One glutamate stands out on the site this nanobody was meant to cover: a negatively charged side chain near the end of a helix, with greasy residues close by. It belongs to the target, a DUF2288 domain-containing protein from Myxococcota. Structures and outcomes alike were computed, each verdict on binding resting on a model's estimate of the interface and none on a measurement.

The target chain reads: MRETLLASMGPIEFSDIRAHLARGAVILVDPSLDLLEVGEAVARDDKARVGTWIEKGLIGKPTLEQIEAWSKIEGPAWTSLVVQPFVLIREGVTSNEPS

The first parent, a nanobody, reads: QVQLVESGGGSVQPGESLRLSCQASGRISDFYAMAWYRQAPGKQRELVARIRNDGTITYGDSAWGRFTISRDNTRNTVYLQMTSLNVEDTAVYYCNGLSLSSPPLLDWLFYWGRGTQVTVSS

A model of the two together, with the target as the first chain:
Amino acid sequence: MRETLLASMGPIEFSDIRAHLARGAVILVDPSLDLLEVGEAVARDDKARVGTWIEKGLIGKPTLEQIEAWSKIEGPAWTSLVVQPFVLIREGVTSNEPS
Amino acid sequence: QVQLVESGGGSVQPGESLRLSCQASGRISDFYAMAWYRQAPGKQRELVARIRNDGTITYGDSAWGRFTISRDNTRNTVYLQMTSLNVEDTAVYYCNGLSLSSPPLLDWLFYWGRGTQVTVSS
């Protein structure tokens, strides 16, 4: 499971996010959270952890204002991770390569 | 759609008590959590207390030791018992419900009441 989630993790640009928005699959994850950890909790159906993050506003659905702002940004400005049928999005690009 | 209606607000003097009620039009046992939030003039909305369907309770910093959240599933009502009220407790108090979907977990809904005013003044 972790290996499959990590393999799906990577940079994404708005045109790809828009396709996922159209099917209602985008979840915005706060930068304070580990994207892989969130993906694992969702995949395990961990209601306690996911519920806590929702209650604190650390995961949520993007607002129309956020989507409008994103539409003006060119290039891959986000990191995505796939937990079917959802795509988890975090602002900023994270590289898996050593620096 | 579930509707939440708050009652029990009003004006009191410092040191007094109030009990707020939130009645739901649907079953509160179906929610993942029910909560009370408050918003004072010029401040952001803040958590006062939350009770989850498994019975777990969380209190906000401002409520610790003075407020108690409880629920009555047969009456579909959540209560907030407030004691030792002070002027800083003046706010609009909102009832909130969080419904989590079955898988997929990430299709949740928040329900909000329209609020009840609590005013503490001498």

That glutamate is E55. Around it the target offers hydrophobic side chains (I27, V42, V50, I54, I59, F86, L88), two acids in a loop (D45, D46) and two lysines (K47, K61). The model could not place the first parent on this surface with any confidence, so the contacts of its residues were unknown. Each mutant below was compared with the parent of the moment.

The first mutant carried two substitutions, Y32->H in CDR1 and W108->E in CDR3. One swapped a phenol ring for a smaller imidazole, the other a large aromatic for an acid. The pair was predicted to diminish binding, and the parent stayed. No reliable contacts existed before or after; losing the bulky ring at 108 may have hurt, but the two changes could not be separated.

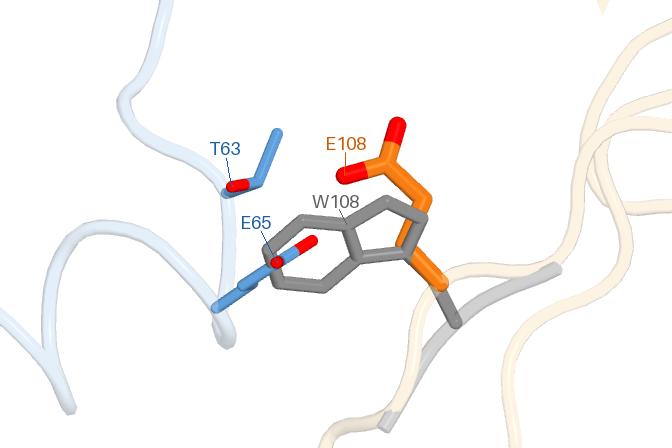
Close-up of W108->E, the old binder laid onto the new pose, with the old side chain gray, the new one orange and the target's T63 and E65 blue. Only one of the repeated predictions is pictured each time, with dashes for its possible hydrogen bonds; the text follows the consensus of the predictions, so the two can differ.

Next came L106->S, a single substitution in CDR3 that put a small hydroxyl side chain where a greasy one had been. What L106 touched was still unclear. The mutant ranked lower in the predictions and was dropped. Serine buries far less hydrophobic surface than leucine, which is a plausible reason, though no trustworthy contacts backed it.

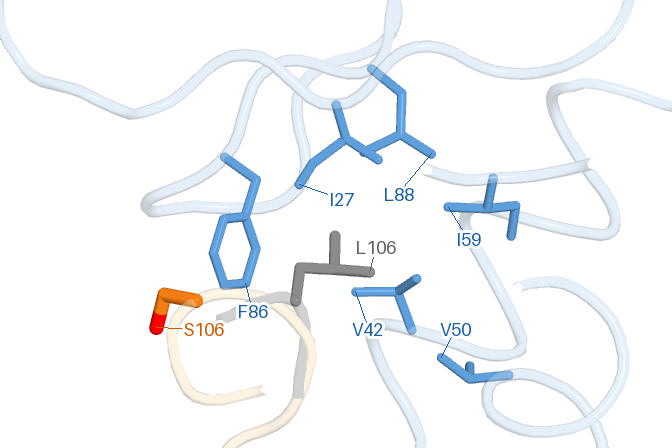
Close-up of L106->S with the target's I27, V42, V50, I59, F86 and L88.

Two other CDR3 leucines changed together in the following mutant: L100->V, a trim, and L105->Y, a switch to a polar aromatic. Neither leucine had a dependable contact in the parent. Together they were predicted to be harmful, so the parent was kept. The shorter valine or the bulkier tyrosine could be to blame, and nothing here told them apart.

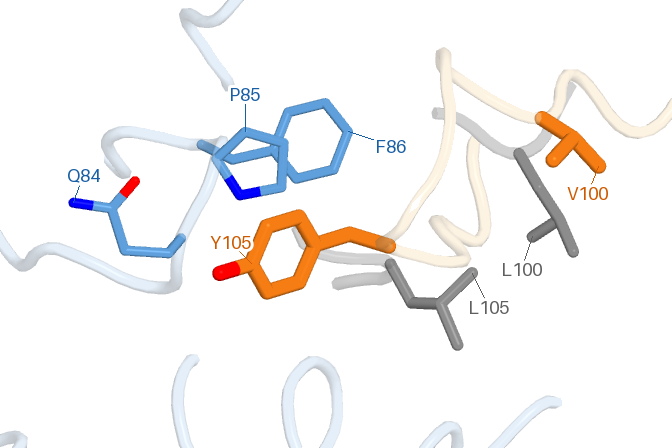
Close-up of L105->Y and L100->V, the old binder laid onto the new pose, with the target's Q84, P85 and F86.

Another CDR3 pair followed, L98->V and W108->Y. The first shortened an aliphatic side chain; the second kept an aromatic ring but made it smaller and gave it a hydroxyl. Again the parent's contacts were unresolved. The mutant was predicted to destabilize the complex and was not carried forward. Both substitutions removed hydrophobic bulk, which may have mattered, but their shares remained unknown.

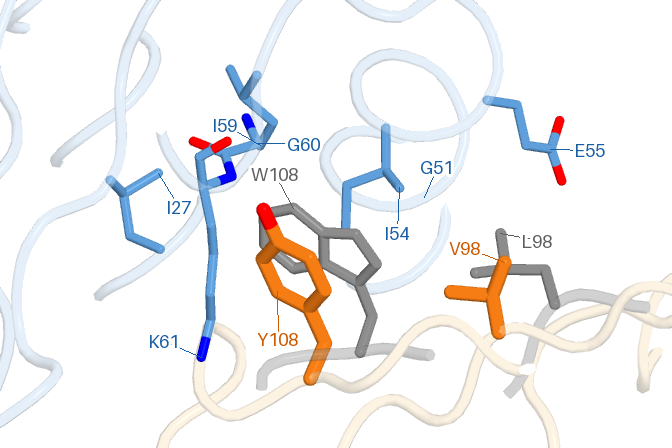
Close-up of W108->Y and L98->V with the target's I27, G51, I54, E55, I59, G60 and K61.

Position 32 in CDR1 was then tested alone with Y32->L, which gave up both the ring and the hydroxyl of tyrosine for a purely aliphatic side chain. The parent's Y32 had no settled partner. Binding was predicted to diminish, and Y32 stayed. One reading is that this position wanted an aromatic ring, not just grease.

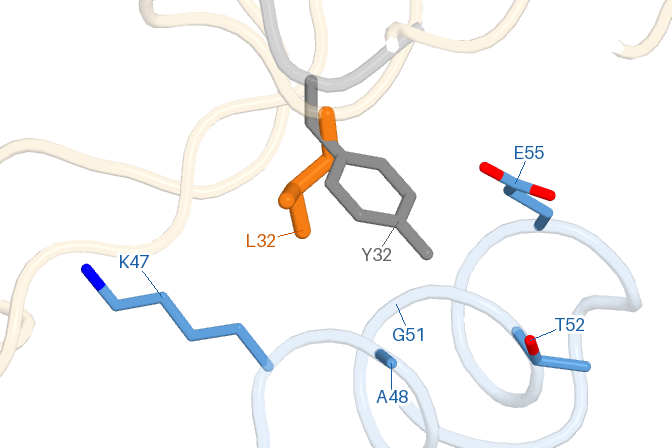
Close-up of Y32->L with the target's K47, A48, G51, T52 and E55.

L106->I was a gentler substitution in CDR3: same atoms, same hydrophobic character, but branching nearer the backbone. The contacts of L106 were still unresolved. Even so, the mutant ranked lower by prediction, and the parent held its place. Since isoleucine is as greasy as leucine, side-chain shape is the likelier explanation.

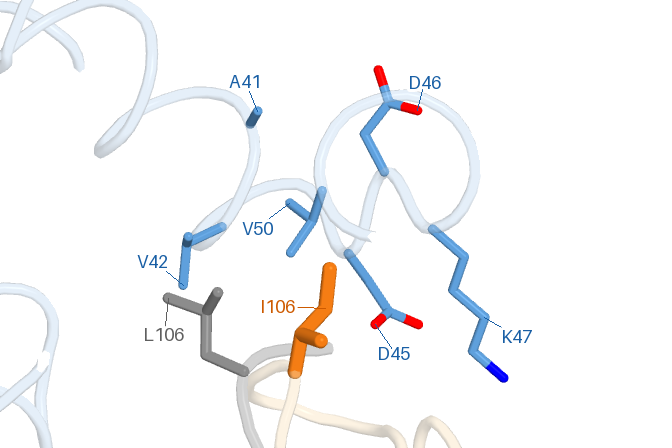
Close-up of L106->I, the old binder laid onto the new pose, with the target's A41, V42, D45, D46, K47 and V50.

Back in CDR1, Y32->V placed a still smaller aliphatic side chain where the tyrosine had been, again with no firm contacts to start from. This mutant too was predicted to be harmful, and the parent went on unchanged. Like leucine, valine has no ring, so the same inference applied.

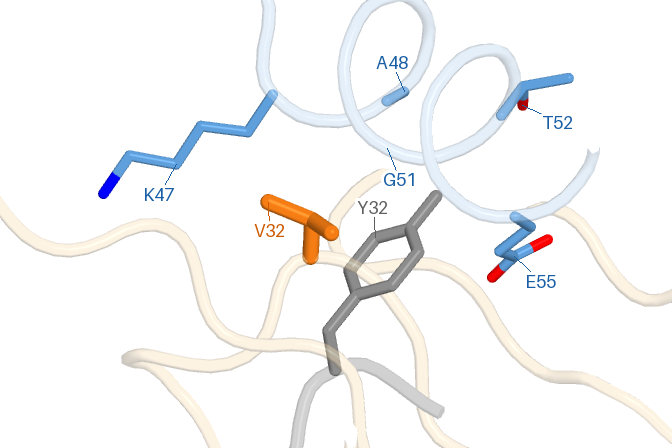
Close-up of Y32->V with the target's K47, A48, G51, T52 and E55.

The next mutant joined L105->P to W108->F, both in CDR3. Proline stiffens the backbone; phenylalanine is a smaller aromatic than tryptophan and lacks its ring nitrogen. The parent's contacts at both positions were unknown. The pair was predicted to be harmless, leaving the ranking about where it was, and the parent was retained. Either both changes were tolerated or they offset each other.

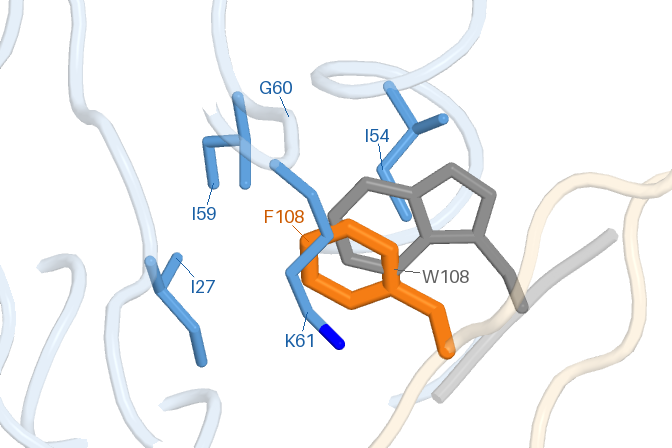
Close-up of W108->F with the target's I27, I54, I59, G60 and K61.

Y32->R brought a long, positively charged side chain to CDR1, on a surface that holds both the acid E55 and the lysine K47. The tyrosine's own contacts remained uncertain. The predictions ranked this mutant lower, and Y32 survived again. A positive charge evidently did not make up for the lost ring, though no reliable contacts showed why.

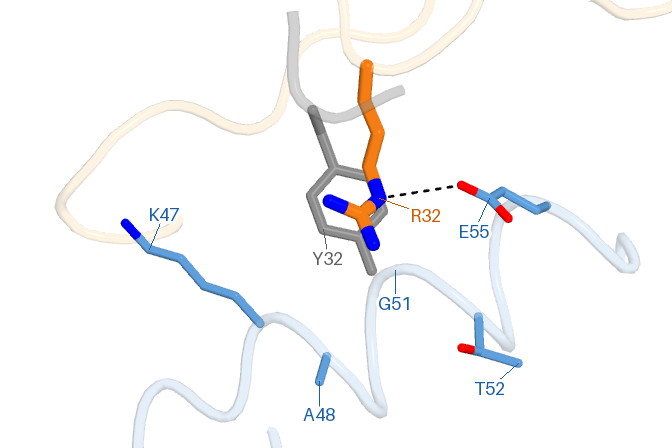
Close-up of Y32->R with the target's K47, A48, G51, T52 and E55.

One position along in CDR1, A33->S added a single hydroxyl to a very small side chain. A33 had no contact that could be read. This substitution was predicted to boost binding, and the mutant became the new parent. Contacts could now be read, and S33 formed a hydrogen bond to the target's E55. A small polar group beside an acid is a sensible match, and alanine's methyl could not have made that bond.

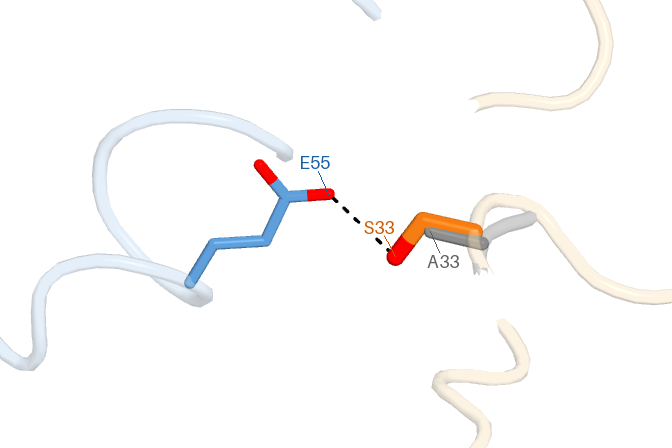
Close-up of A33->S with the target's E55.

With a readable parent, the next mutant combined R50->K in CDR2 with L106->V in CDR3. In the parent, R50 lay against E55 and formed a salt bridge with it, while L106 nestled among I27, V42 and F86. The pair was predicted to diminish binding severely, and the parent stayed. The new side chains had no reliable placement. Lysine keeps the positive charge and valine is smaller than leucine, so poorer filling of the greasy pocket is one possible cause, but the pair hides which change mattered.

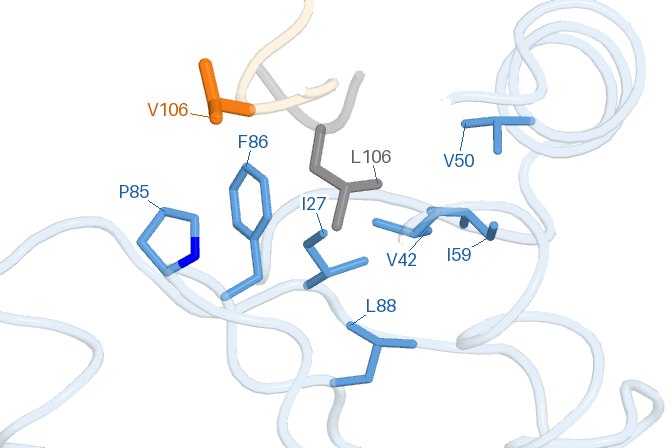
Close-up of L106->V with the target's I27, V42, V50, I59, P85, F86 and L88.

R52->P in CDR2 and L100->F in CDR3 came next. R52 had a salt bridge with E55, whereas L100 only grazed K47, G51 and I54. The mutant was predicted to destabilize the complex, and its contacts could no longer be trusted. The parent was kept. Proline carries no charge to pair with E55, a likely part of the cost, though the larger ring at 100 may have contributed.

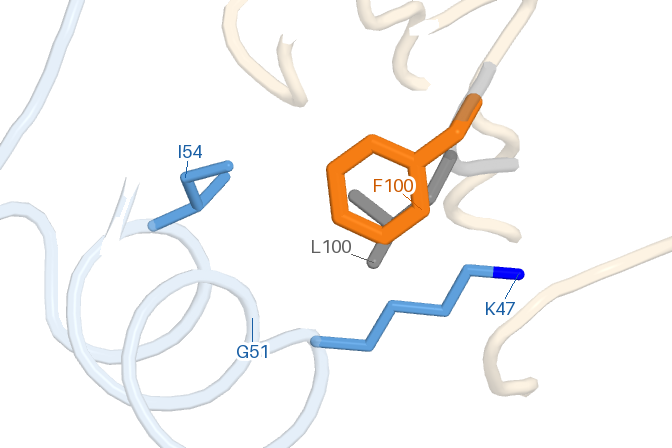
Close-up of L100->F with the target's K47, G51 and I54.

The following mutant paired P104->N with W108->F, both in CDR3. In the parent, P104 rested on P85 and F86. W108 covered I27, I54, I59, G60 and K61, and its backbone formed a hydrogen bond to K61. The substitutions were together predicted to boost binding strongly, and this mutant became the parent. N104 had no steady contact, while F108 kept I54, G60, K61 and the backbone bond. Elsewhere, the side chain of R50 gained a hydrogen bond to the backbone of E55, and S102 gained one to D45; P103 left D45 and L105 left D46. The new polar bonds may explain the gain, but neither substitution can claim it alone.

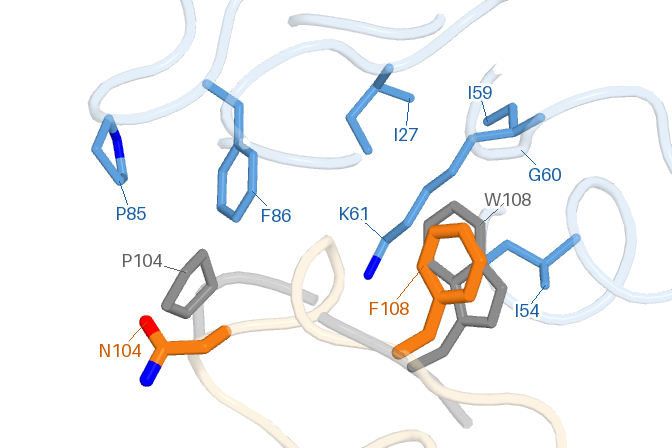
Close-up of W108->F and P104->N with the target's I27, I54, I59, G60, K61, P85 and F86.

S102, newly bonded to D45, was then changed by itself: S102->P, still in CDR3. The mutant ranked far lower in the predictions, so the parent kept its serine. P102 leaned on K47 instead, N104 reached F86 and L105 touched D46, yet these gains did not compensate. Proline's side chain has no hydroxyl with which to bond D45, the simplest reason for the loss.

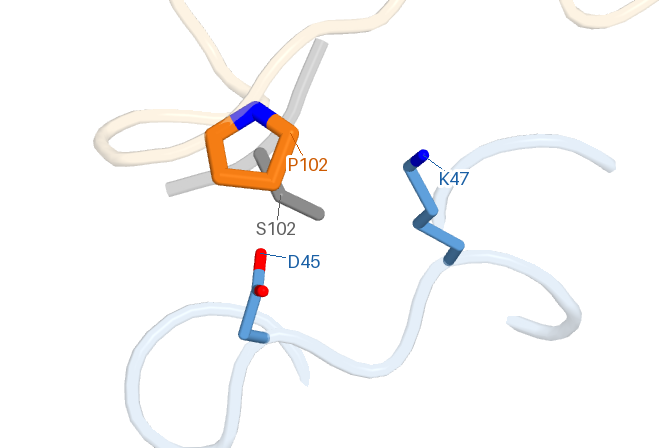
Close-up of S102->P with the target's D45 and K47.

The same S102->P was next combined with L105->P. In the parent, S102 held its bond to D45 and L105 sat against D45, K47 and V50. This double mutant was predicted to be very harmful and was set aside. P102 found no steady partner, P105 kept only V50, and Y32 lost K47, although N104 again met F86. The missing bond to D45 probably weighed here too; what L105->P added could not be told.

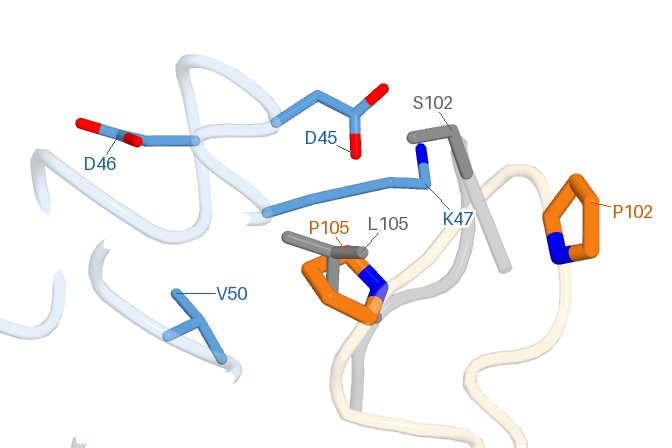
Close-up of L105->P and S102->P with the target's D45, D46, K47 and V50.

The last mutant joined Y32->H in CDR1 to L109->E in CDR3. Y32 lay over K47, G51 and E55, while L109 hardly met K61. The predicted ranking was essentially unchanged, and the parent was retained. H32 kept G51 and formed a hydrogen bond to E55 but gave up K47; E109 made as little of K61 as leucine had. The new bond may have offset the lost packing.

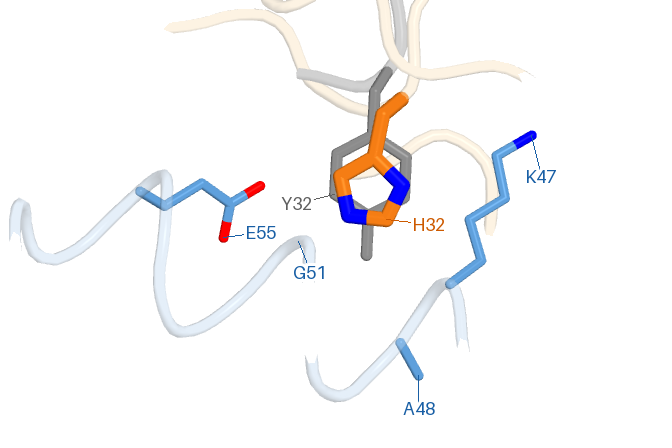
Close-up of Y32->H with the target's K47, A48, G51 and E55.

The overall best was therefore the parent carrying A33->S, P104->N and W108->F, predicted to bind far better than the starting nanobody, with moderate confidence in its interface: QVQLVESGGGSVQPGESLRLSCQASGRISDFYSMAWYRQAPGKQRELVARIRNDGTITYGDSAWGRFTISRDNTRNTVYLQMTSLNVEDTAVYYCNGLSLSSPNLLDFLFYWGRGTQVTVSS

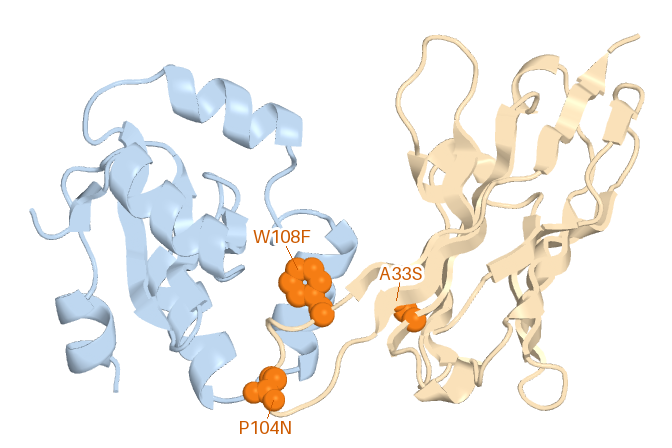
The whole final complex, target pale blue and binder pale orange, with the side chains that differ from the start as orange spheres.

What the predictions favored was a binder that answered E55 with polar and positive groups. S33 earned its place alone. R50 and R52 both engaged E55 in the final model, and mutants that replaced either fared worse, though always alongside a second change. At 32 they favored an aromatic ring: leucine, valine and arginine each lost alone, while histidine was tolerated in one pair and not in another.

The greasy patch of I27, V42 and F86 favored leucine at 106; serine and isoleucine each lost alone, and valine lost in a pair. At 108 phenylalanine did well in company, resting on I54, G60 and K61, while glutamate and tyrosine appeared only in losing pairs. D45 favored a small hydroxyl at 102, and proline there is the clearest thing to avoid. Asparagine at 104 came with the large gain, but its own share is unknown.